Engineer: What surface does the binder cover? The target is a RidA family protein from Streptomyces.

Target: MERDAVNPVSWSVGMGFNQGEIVSGHSRTLYISGQTAMSKDGRPEHDGDMAAQLALSVDNVEAVLAEADMSLANLVRLNVYTTDVDLLFQHYGVLSGRLGAAGVAPTTTMLGVNRLAVPGQMVELEGTAVA

Starting binder: RSKRLEEKLEELMEFLFRKGEFYYYAGAISIYNRWEFGQITDEEAEELLREYLEFLREVLKDDPEAVEFIESLLRR

Co-folded model of the target and the binder:
Amino acid sequence: MERDAVNPVSWSVGMGFNQGEIVSGHSRTLYISGQTAMSKDGRPEHDGDMAAQLALSVDNVEAVLAEADMSLANLVRLNVYTTDVDLLFQHYGVLSGRLGAAGVAPTTTMLGVNRLAVPGQMVELEGTAVA
Amino acid sequence: RSKRLEEKLEELMEFLFRKGEFYYYAGAISIYNRWEFGQITDEEAEELLREYLEFLREVLKDDPEAVEFIESLLRR
């Protein structure tokens, strides 16, 4: 499997992401449903706490990856939906630290939304992984 | 582990946070974490930081305090 960065401009590289990425020679693609700060029993947690919600959302992405015999290193695409973009960026080190520890820089979109489907949730992560 | 590189990255992150430039703060955090976790060498991190500071100087050019701060880091 190969991952080839695609950058018609260079400004994003300093910010830790590529404008695009070609992925080739993989045999499996995992599409990950949106993950929020839900317990194993489906209860929303950490109301009002962006950092804790982001951390648990990443944990839940990892749990899906692990069930498919993958890890965060397999992520090629990440969508981040949040009800408060500025607050999310203030806590961005939570996400960036987990991705950095895994040695991965997926192509990423981050959007502000009016609300998420689960009341009280402020961040939702949607990913695509390959192996 | 470069003490000078660490100090520059921490000062940049603190400055951008205080200015409310949270998008660019996230960019600085990304460089710091890649370096902290050993994904890039000191030399690679210095190069990325220099390029990022040059980019920031352009996008923040209408903020004289930011320009002065950025240039001070580029000189160090």
């Amino acid at each position: 499997m190969e991952r080839d960065a695609v950058n018609p401009v260079s400004w994003s590289v300093g910010m830790g992401f590529n404008q695009g990425e070609i992925v080739s020679g993989h045999s499996r693609t995992l599409y990950i449903s949106g993950q929020t700060a839900m317990s194993k029993d489906g209860r929303p947690e950490h109301d009002g706490d962006m950092a804790a919600q982001l951390a648990l959302s990443v944990d839940n992405v990892e749990a899906v990856l692990a069930e498919a015999d993958m890890s965060l290193a397999n992520l090629v695409r990440l969508n981040v939906y949040t009800t408060d973009v500025d607050l999310l960026f203030q806590h961005y080190g939570v996400l960036s630290g987990r991705l950095g520890a895994a040695g991965v820089a997926p192509t990423t979109t981050m959007l502000g939304v009016n609300r998420l489907a689960v009341p009280g949730q402020m961040v939702e992560l949607e990913g695509t992984a390959v192996a | 582990r470069s003490k000078r590189l660490e100090e520059k990255l921490e000062e940049l992150m603190e400055f951008l946070f205080r200015k409310g430039e949270f998008y660019y703060y996230a960019g600085a955090i990304s460089i710091y974490n890649r370096w902290e976790f050993g994904q890039i060498t000191d030399e690679e991190a210095e190069e990325l930081l220099r390029e990022y500071l040059e980019f920031l100087r352009e996008v923040l050019k209408d903020d004289p305090e930011a320009v002065e701060f950025i240039e001070s880091l580029l000189r160090r």

Analyst: It covers two stretches of the target, Ser10 to Gly16 and the largely helical Asp86 to Gly103, mainly with its second and third helices. Every structure and outcome here is computed, and none is measured.

Engineer: The first step puts valine in place of Phe69, in the binder's fourth helix, with no stable target contact. What happens?

Analyst: Predicted affinity is about the same, so the starting design remains the baseline. Valine makes no lasting contact either, though binder Ile29 now meets target Gly93.

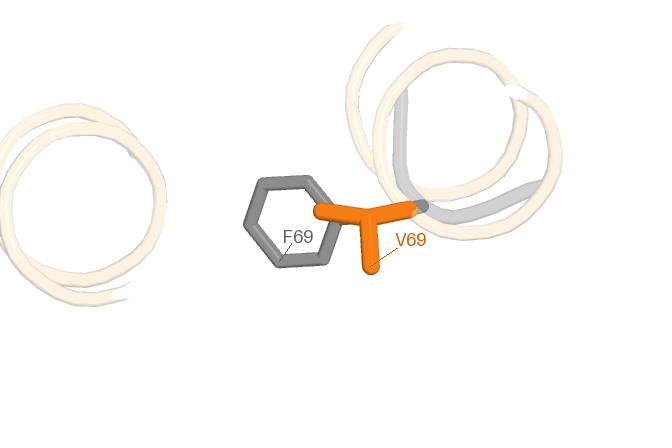
Valine in place of binder Phe69, with no target residue near enough to draw; close-ups show old side chains gray, new ones orange and target residues blue. Throughout, dashed lines are the polar contacts of just the one model drawn; the description keeps to bonds found in a majority of the models.

Engineer: And methionine in place of Tyr24, a second-helix residue also lacking stable target contact?

Analyst: The modelled interface is no better or worse, and the edit is dropped. Methionine also stays unengaged, while binder Ile29 again reaches target Gly93.

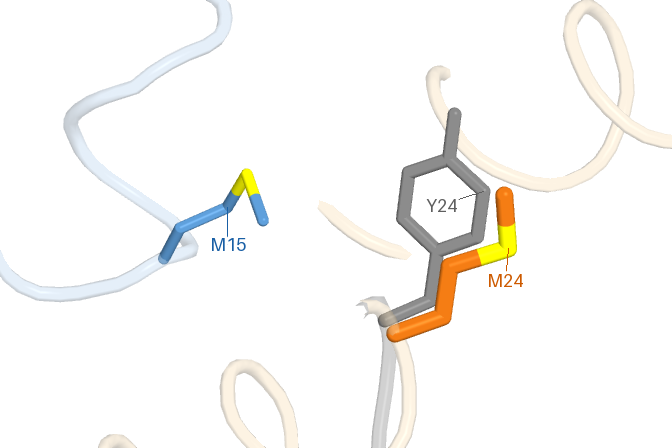
Methionine in place of binder Tyr24, near target Met15.

Engineer: What about methionine in place of Ile31, which rests on target Gly14 from the second helix?

Analyst: This is predicted to bind better and becomes the baseline. Methionine keeps that contact, and its flexible, unbranched chain may fit the backbone exposed at glycine more closely. The Ile29 contact appears too, but it brought no gain in earlier steps.

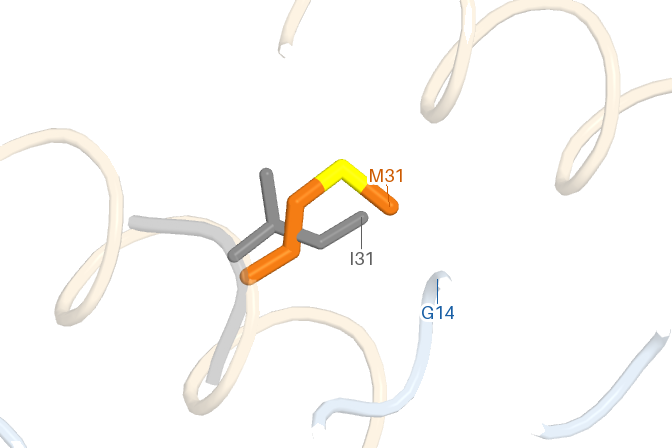
Methionine in place of binder Ile31, beside target Gly14.

Engineer: Threonine in place of Ala26, which sits against target Phe89 and Tyr92?

Analyst: Predicted binding holds level, so alanine stays. Threonine touches both rings, suggesting room for a slightly larger group but no reward for it.

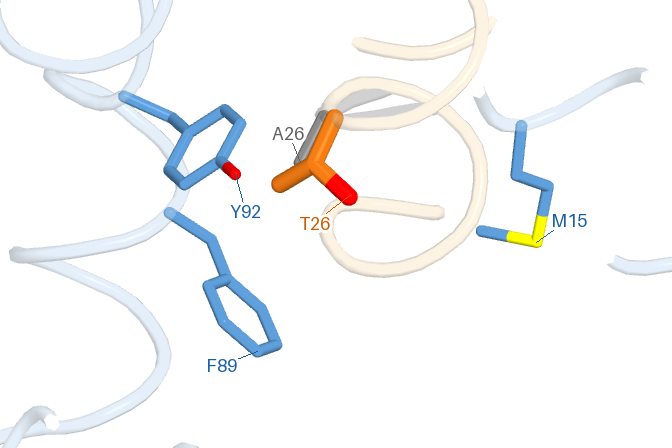
Threonine in place of binder Ala26, with target Met15, Phe89 and Tyr92.

Engineer: Leucine in place of Tyr23, which lies against target Met15 and Phe89?

Analyst: The edit is computed to be neutral and is left out. Leucine retains both contacts, so this nonpolar patch apparently doesn't require a ring.

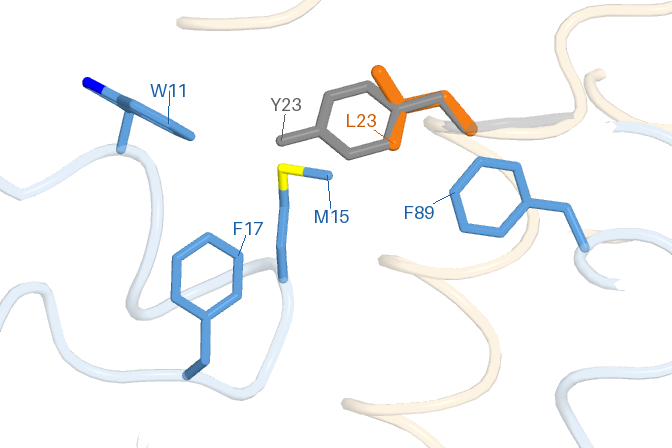
Leucine in place of binder Tyr23, with target Trp11, Met15, Phe17 and Phe89.

Engineer: Asparagine in place of Gln39, a loop residue touching target Gly103?

Analyst: The modelled interface improves, and the baseline takes this edit. Asparagine trades that contact for a hydrogen bond to the backbone of target Gly100. The shorter side chain probably positions its amide better.

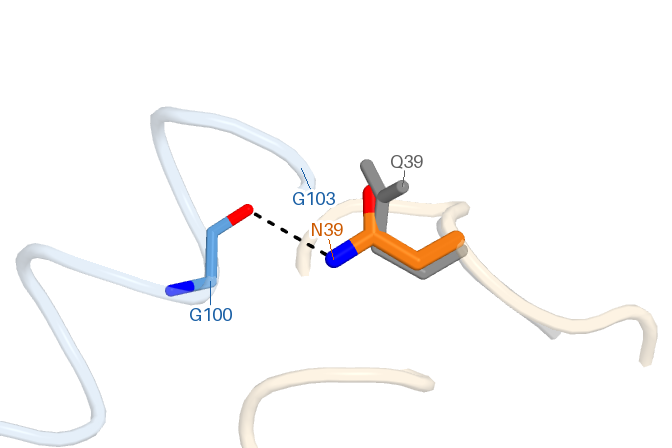
Asparagine in place of binder Gln39, with target Gly100 and Gly103.

Engineer: Now proline in place of Phe17 and alanine in place of Gly27. The first rests on target Gln90 from the first helix; the second grazes target Gly14 and Met15.

Analyst: The pair is predicted to bind worse and is discarded. Proline loses the Gln90 contact. Alanine meets Met15, but binder Met31 and Arg34 come off target Gly14 and Gly16, respectively. Proline may disturb its helix, or alanine may crowd a close approach; the effects can't be separated.

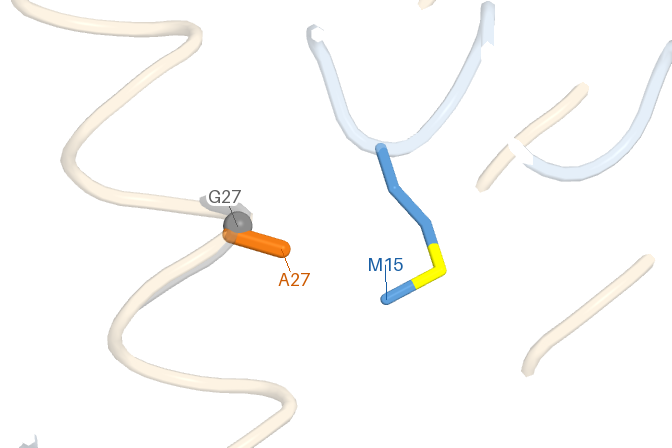
Alanine in place of binder Gly27, beside target Met15.

Engineer: Tyrosine in place of Leu48, which touches target Val13 from the third helix?

Analyst: Predicted affinity hardly moves, so leucine stays. The ring reaches target Gly14 as well as Val13, without evident benefit.

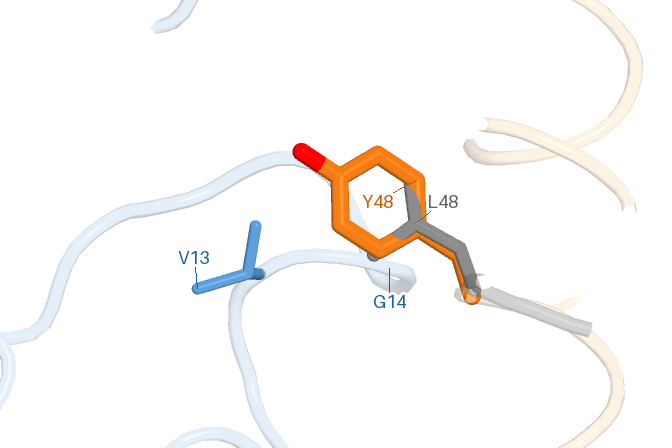
Tyrosine in place of binder Leu48, with target Val13 and Gly14.

Engineer: Suppose that edit comes with tyrosine in place of Phe22, which lies on target Asp86 and Gln90?

Analyst: Together they are computed to be neutral, and neither is kept. Binder Tyr22 preserves the old contacts, and Tyr48 again spans target Val13 and Gly14.

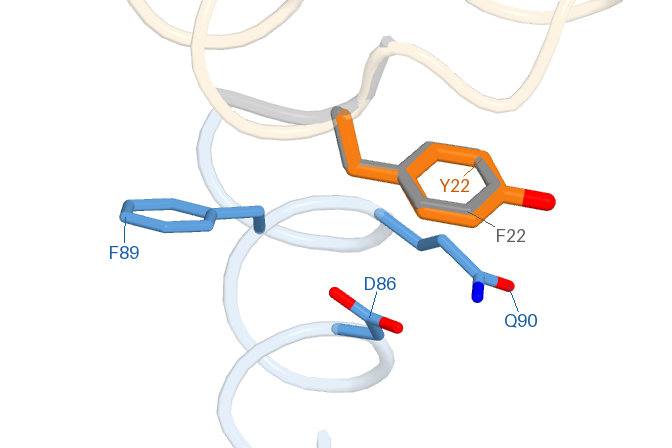
Tyrosine in place of binder Phe22, with target Asp86, Phe89 and Gln90.

Engineer: Leucine in place of Ile29, currently against target Tyr92 and Gly93?

Analyst: The modelled interface is about as good, and isoleucine stays. Leucine keeps only Gly93. At target Gly97, binder Asn33 gains a backbone hydrogen bond while it and Phe37 lose their packing, changes that may cancel.

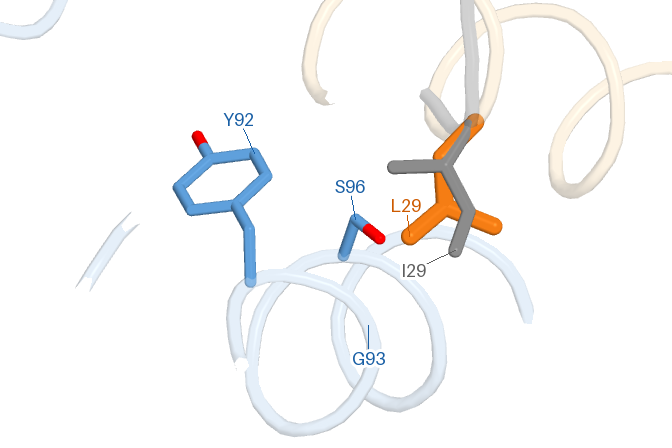
Leucine in place of binder Ile29, with target Tyr92, Gly93 and Ser96.

Engineer: Take histidine in place of Phe37, which covers target Gly97, Gly100 and Ala101, plus glutamine in place of Phe55, which leans on target Trp11.

Analyst: Predicted binding is essentially unchanged, as is the baseline. Histidine still covers Gly100 and Ala101, while glutamine only brushes Trp11. Neither phenylalanine seems essential.

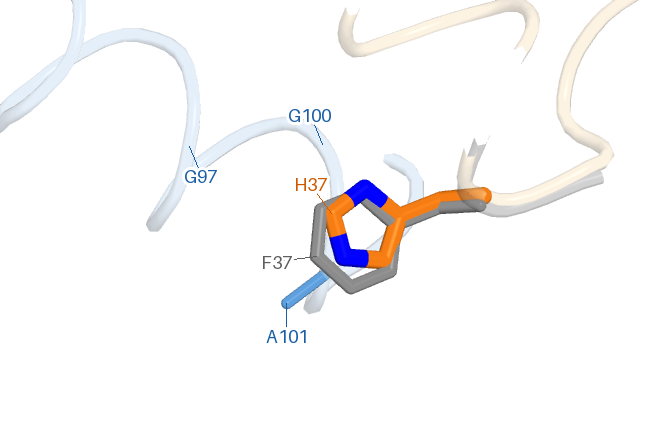
Histidine in place of binder Phe37, with target Gly97, Gly100 and Ala101.

Engineer: How about threonine in place of Tyr25, which rests on target Gln90, and isoleucine in place of Gly27, which skims target Gly14 and Met15?

Analyst: Predicted affinity is far lower, so both are dropped. Threonine loses Gln90. Isoleucine and binder Phe55 meet target Met15, but binder Ile29 and Met31 lose their packing, and Arg34 loses its hydrogen bond to target Val13. Added bulk may wedge the helix away, though the missing tyrosine could also be responsible.

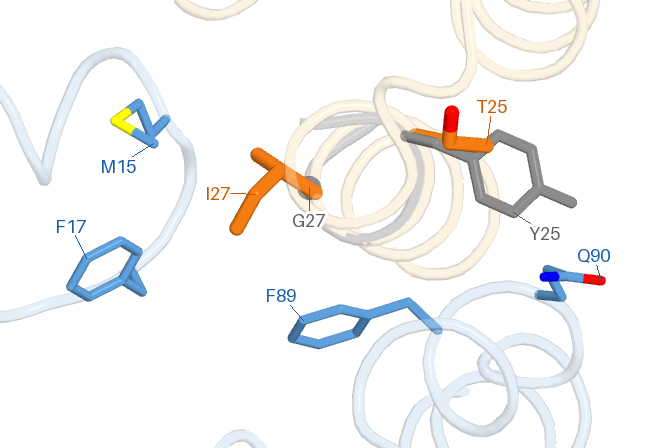
Isoleucine in place of binder Gly27 and threonine in place of Tyr25, with target Met15, Phe17, Phe89 and Gln90.

Engineer: And isoleucine in place of that same Tyr25, with leucine in place of Arg34? The arginine hydrogen-bonds to the backbone of target Val13 and touches Gly16.

Analyst: This is computed to be strongly unfavorable and isn't adopted. No reliable bound arrangement emerges, so new contacts are unknown. Leucine's side chain cannot make that hydrogen bond, but losing the tyrosine ring may matter too.

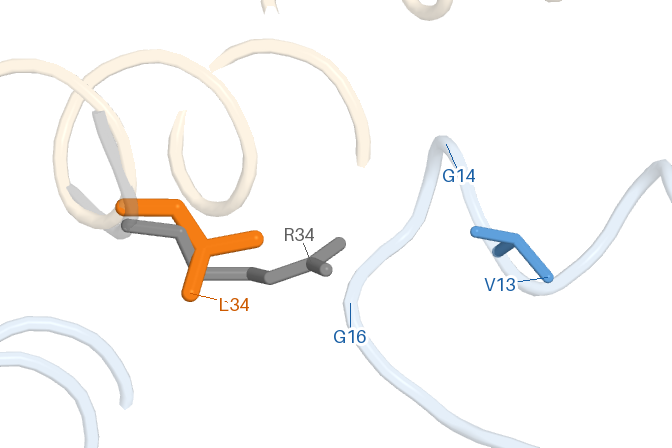
Leucine in place of binder Arg34, with target Val13, Gly14 and Gly16.

Engineer: What does tyrosine in place of Phe22, against target Asp86 and Gln90, do alone?

Analyst: Predicted affinity stays level, and the baseline stands. Both contacts persist, and binder Tyr52 picks up target Gly14. The hydroxyl seems merely tolerated.

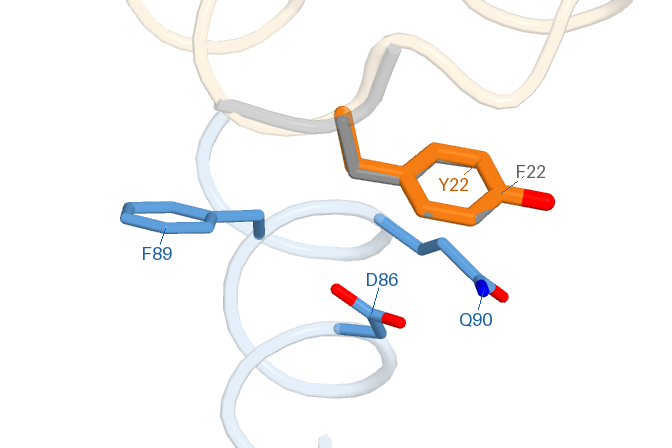
Tyrosine in place of binder Phe22, with target Asp86, Phe89 and Gln90.

Engineer: Tryptophan in place of Leu48, next to target Val13?

Analyst: The modelled interface deteriorates, so leucine remains. Tryptophan still touches Val13, while binder Arg34 leaves target Gly16. Since tyrosine is accommodated, the larger double ring may exceed the available room.

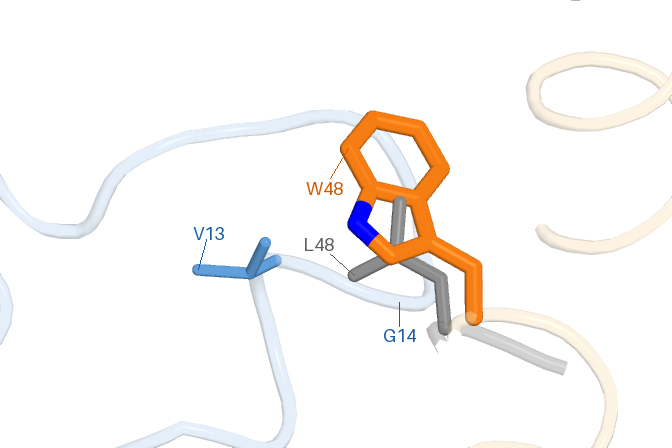
Tryptophan in place of binder Leu48, with target Val13 and Gly14.

Engineer: Consider tyrosine in place of Phe22, on target Asp86 and Gln90, with methionine in place of Phe55, on target Trp11.

Analyst: The pair is predicted to bind better, and both enter the baseline. Tyrosine keeps its partners, and methionine only grazes Trp11. Binder Ser30 gains packing on target Met15, while Arg34 leaves target Gly16. Tyrosine alone was neutral, which points to methionine or the combination, though the contacts don't clearly explain why.

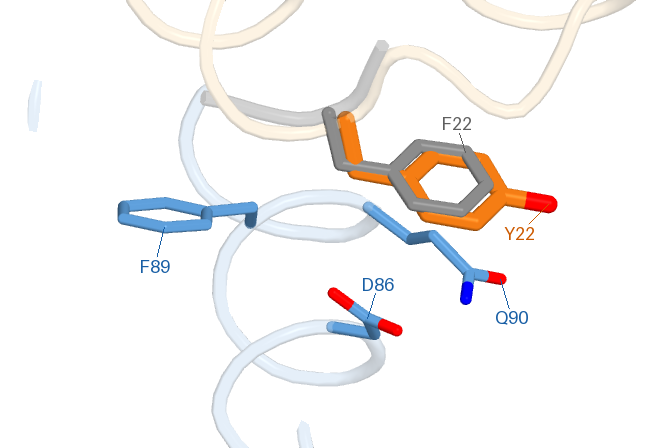
Tyrosine in place of binder Phe22, with target Asp86, Phe89 and Gln90.

Engineer: Methionine in place of Tyr23, touching target Met15 and Phe89, with threonine in place of Ile29, touching target Gly93?

Analyst: These are computed to make little difference and aren't carried forward. Methionine keeps only Phe89, threonine brushes target Gly93 and Ser96, and binder Ser30 loses its packing on Met15. Those lost contacts appear dispensable here.

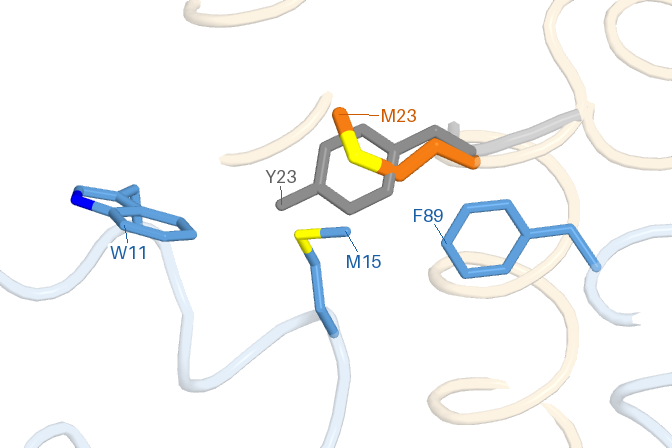
Methionine in place of binder Tyr23, with target Trp11, Met15 and Phe89.

Engineer: Aspartate in place of Ser30, and aspartate in place of Glu51? The serine touches target Met15 and hydrogen-bonds to its backbone; the glutamate grazes target Ser10.

Analyst: Predicted affinity is lower, and both are set aside. Binder Asp30 still touches Met15 and hydrogen-bonds to target Ser96 and the Gly16 backbone, while Arg34 bonds to the target's Gly14 backbone. However, Asp51 has no lasting contact, and binder Ile29, Asn33 and Leu48 each lose packing on a target glycine. Burying a charge may cost more than the new bonds return, although neither edit is isolated.

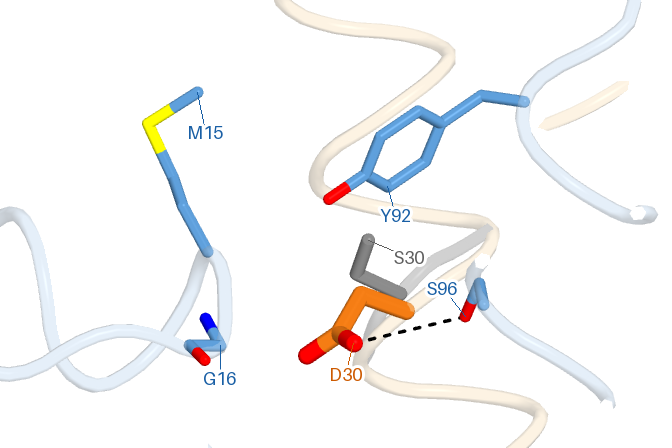
Aspartate in place of binder Ser30, with target Met15, Gly16, Tyr92 and Ser96.

Engineer: And threonine in place of Ile29, on target Gly93, by itself?

Analyst: Predicted binding is much the same, so isoleucine stays. Threonine only skims target Gly93 and Ser96, suggesting that close packing here matters little.

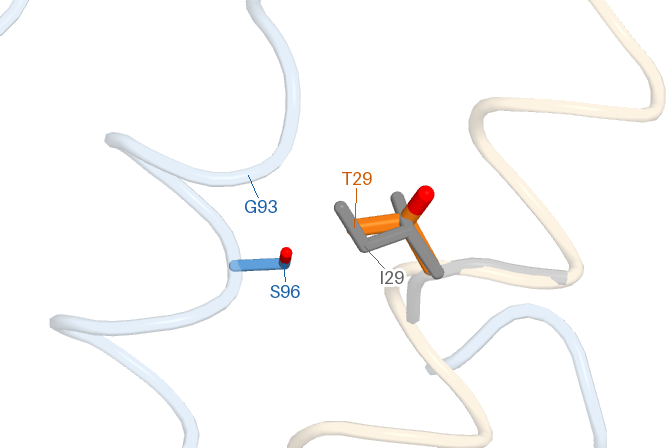
Threonine in place of binder Ile29, with target Gly93 and Ser96.

Engineer: Which design comes out best?

Analyst: The one carrying Tyr22, Met31, Asn39 and Met55. It is predicted to bind far better than the start, with a confidently modelled interface.

Final binder: RSKRLEEKLEELMEFLFRKGEYYYYAGAISMYNRWEFGNITDEEAEELLREYLEMLREVLKDDPEAVEFIESLLRR

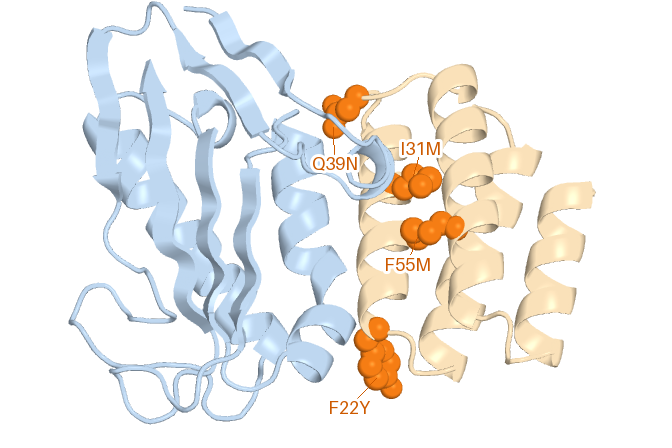
The final complex, with the target pale blue, the binder pale orange and side chains that differ from the start as orange spheres.

Engineer: So what does this target want from a binder?

Analyst: The predictions favor close fit and hydrogen bonds along its glycine-rich, exposed backbone. That means flexible binder Met31 against target Gly14, where the two backbones also hydrogen-bond, and the short amide of binder Asn39 at target Gly100. Binder Ser30, Asn33 and Arg34 supply hydrogen bonds to target Met15, Ser96 and Val13, respectively.

Binder rings at 17, 22 and 25 cover target Gln90, while nonpolar contacts from binder positions 23 and 26 cover target Phe89. Methionine at binder position 55 is favored alongside Tyr22, and positions 23, 26, 29 and 37 tolerate some variation.

The predictions argue against tryptophan at binder position 48. More tentatively, because these edits came in pairs, they favor keeping the binder's Gly27, Tyr25 and Arg34, and avoiding proline at 17 and aspartate at 30 or 51.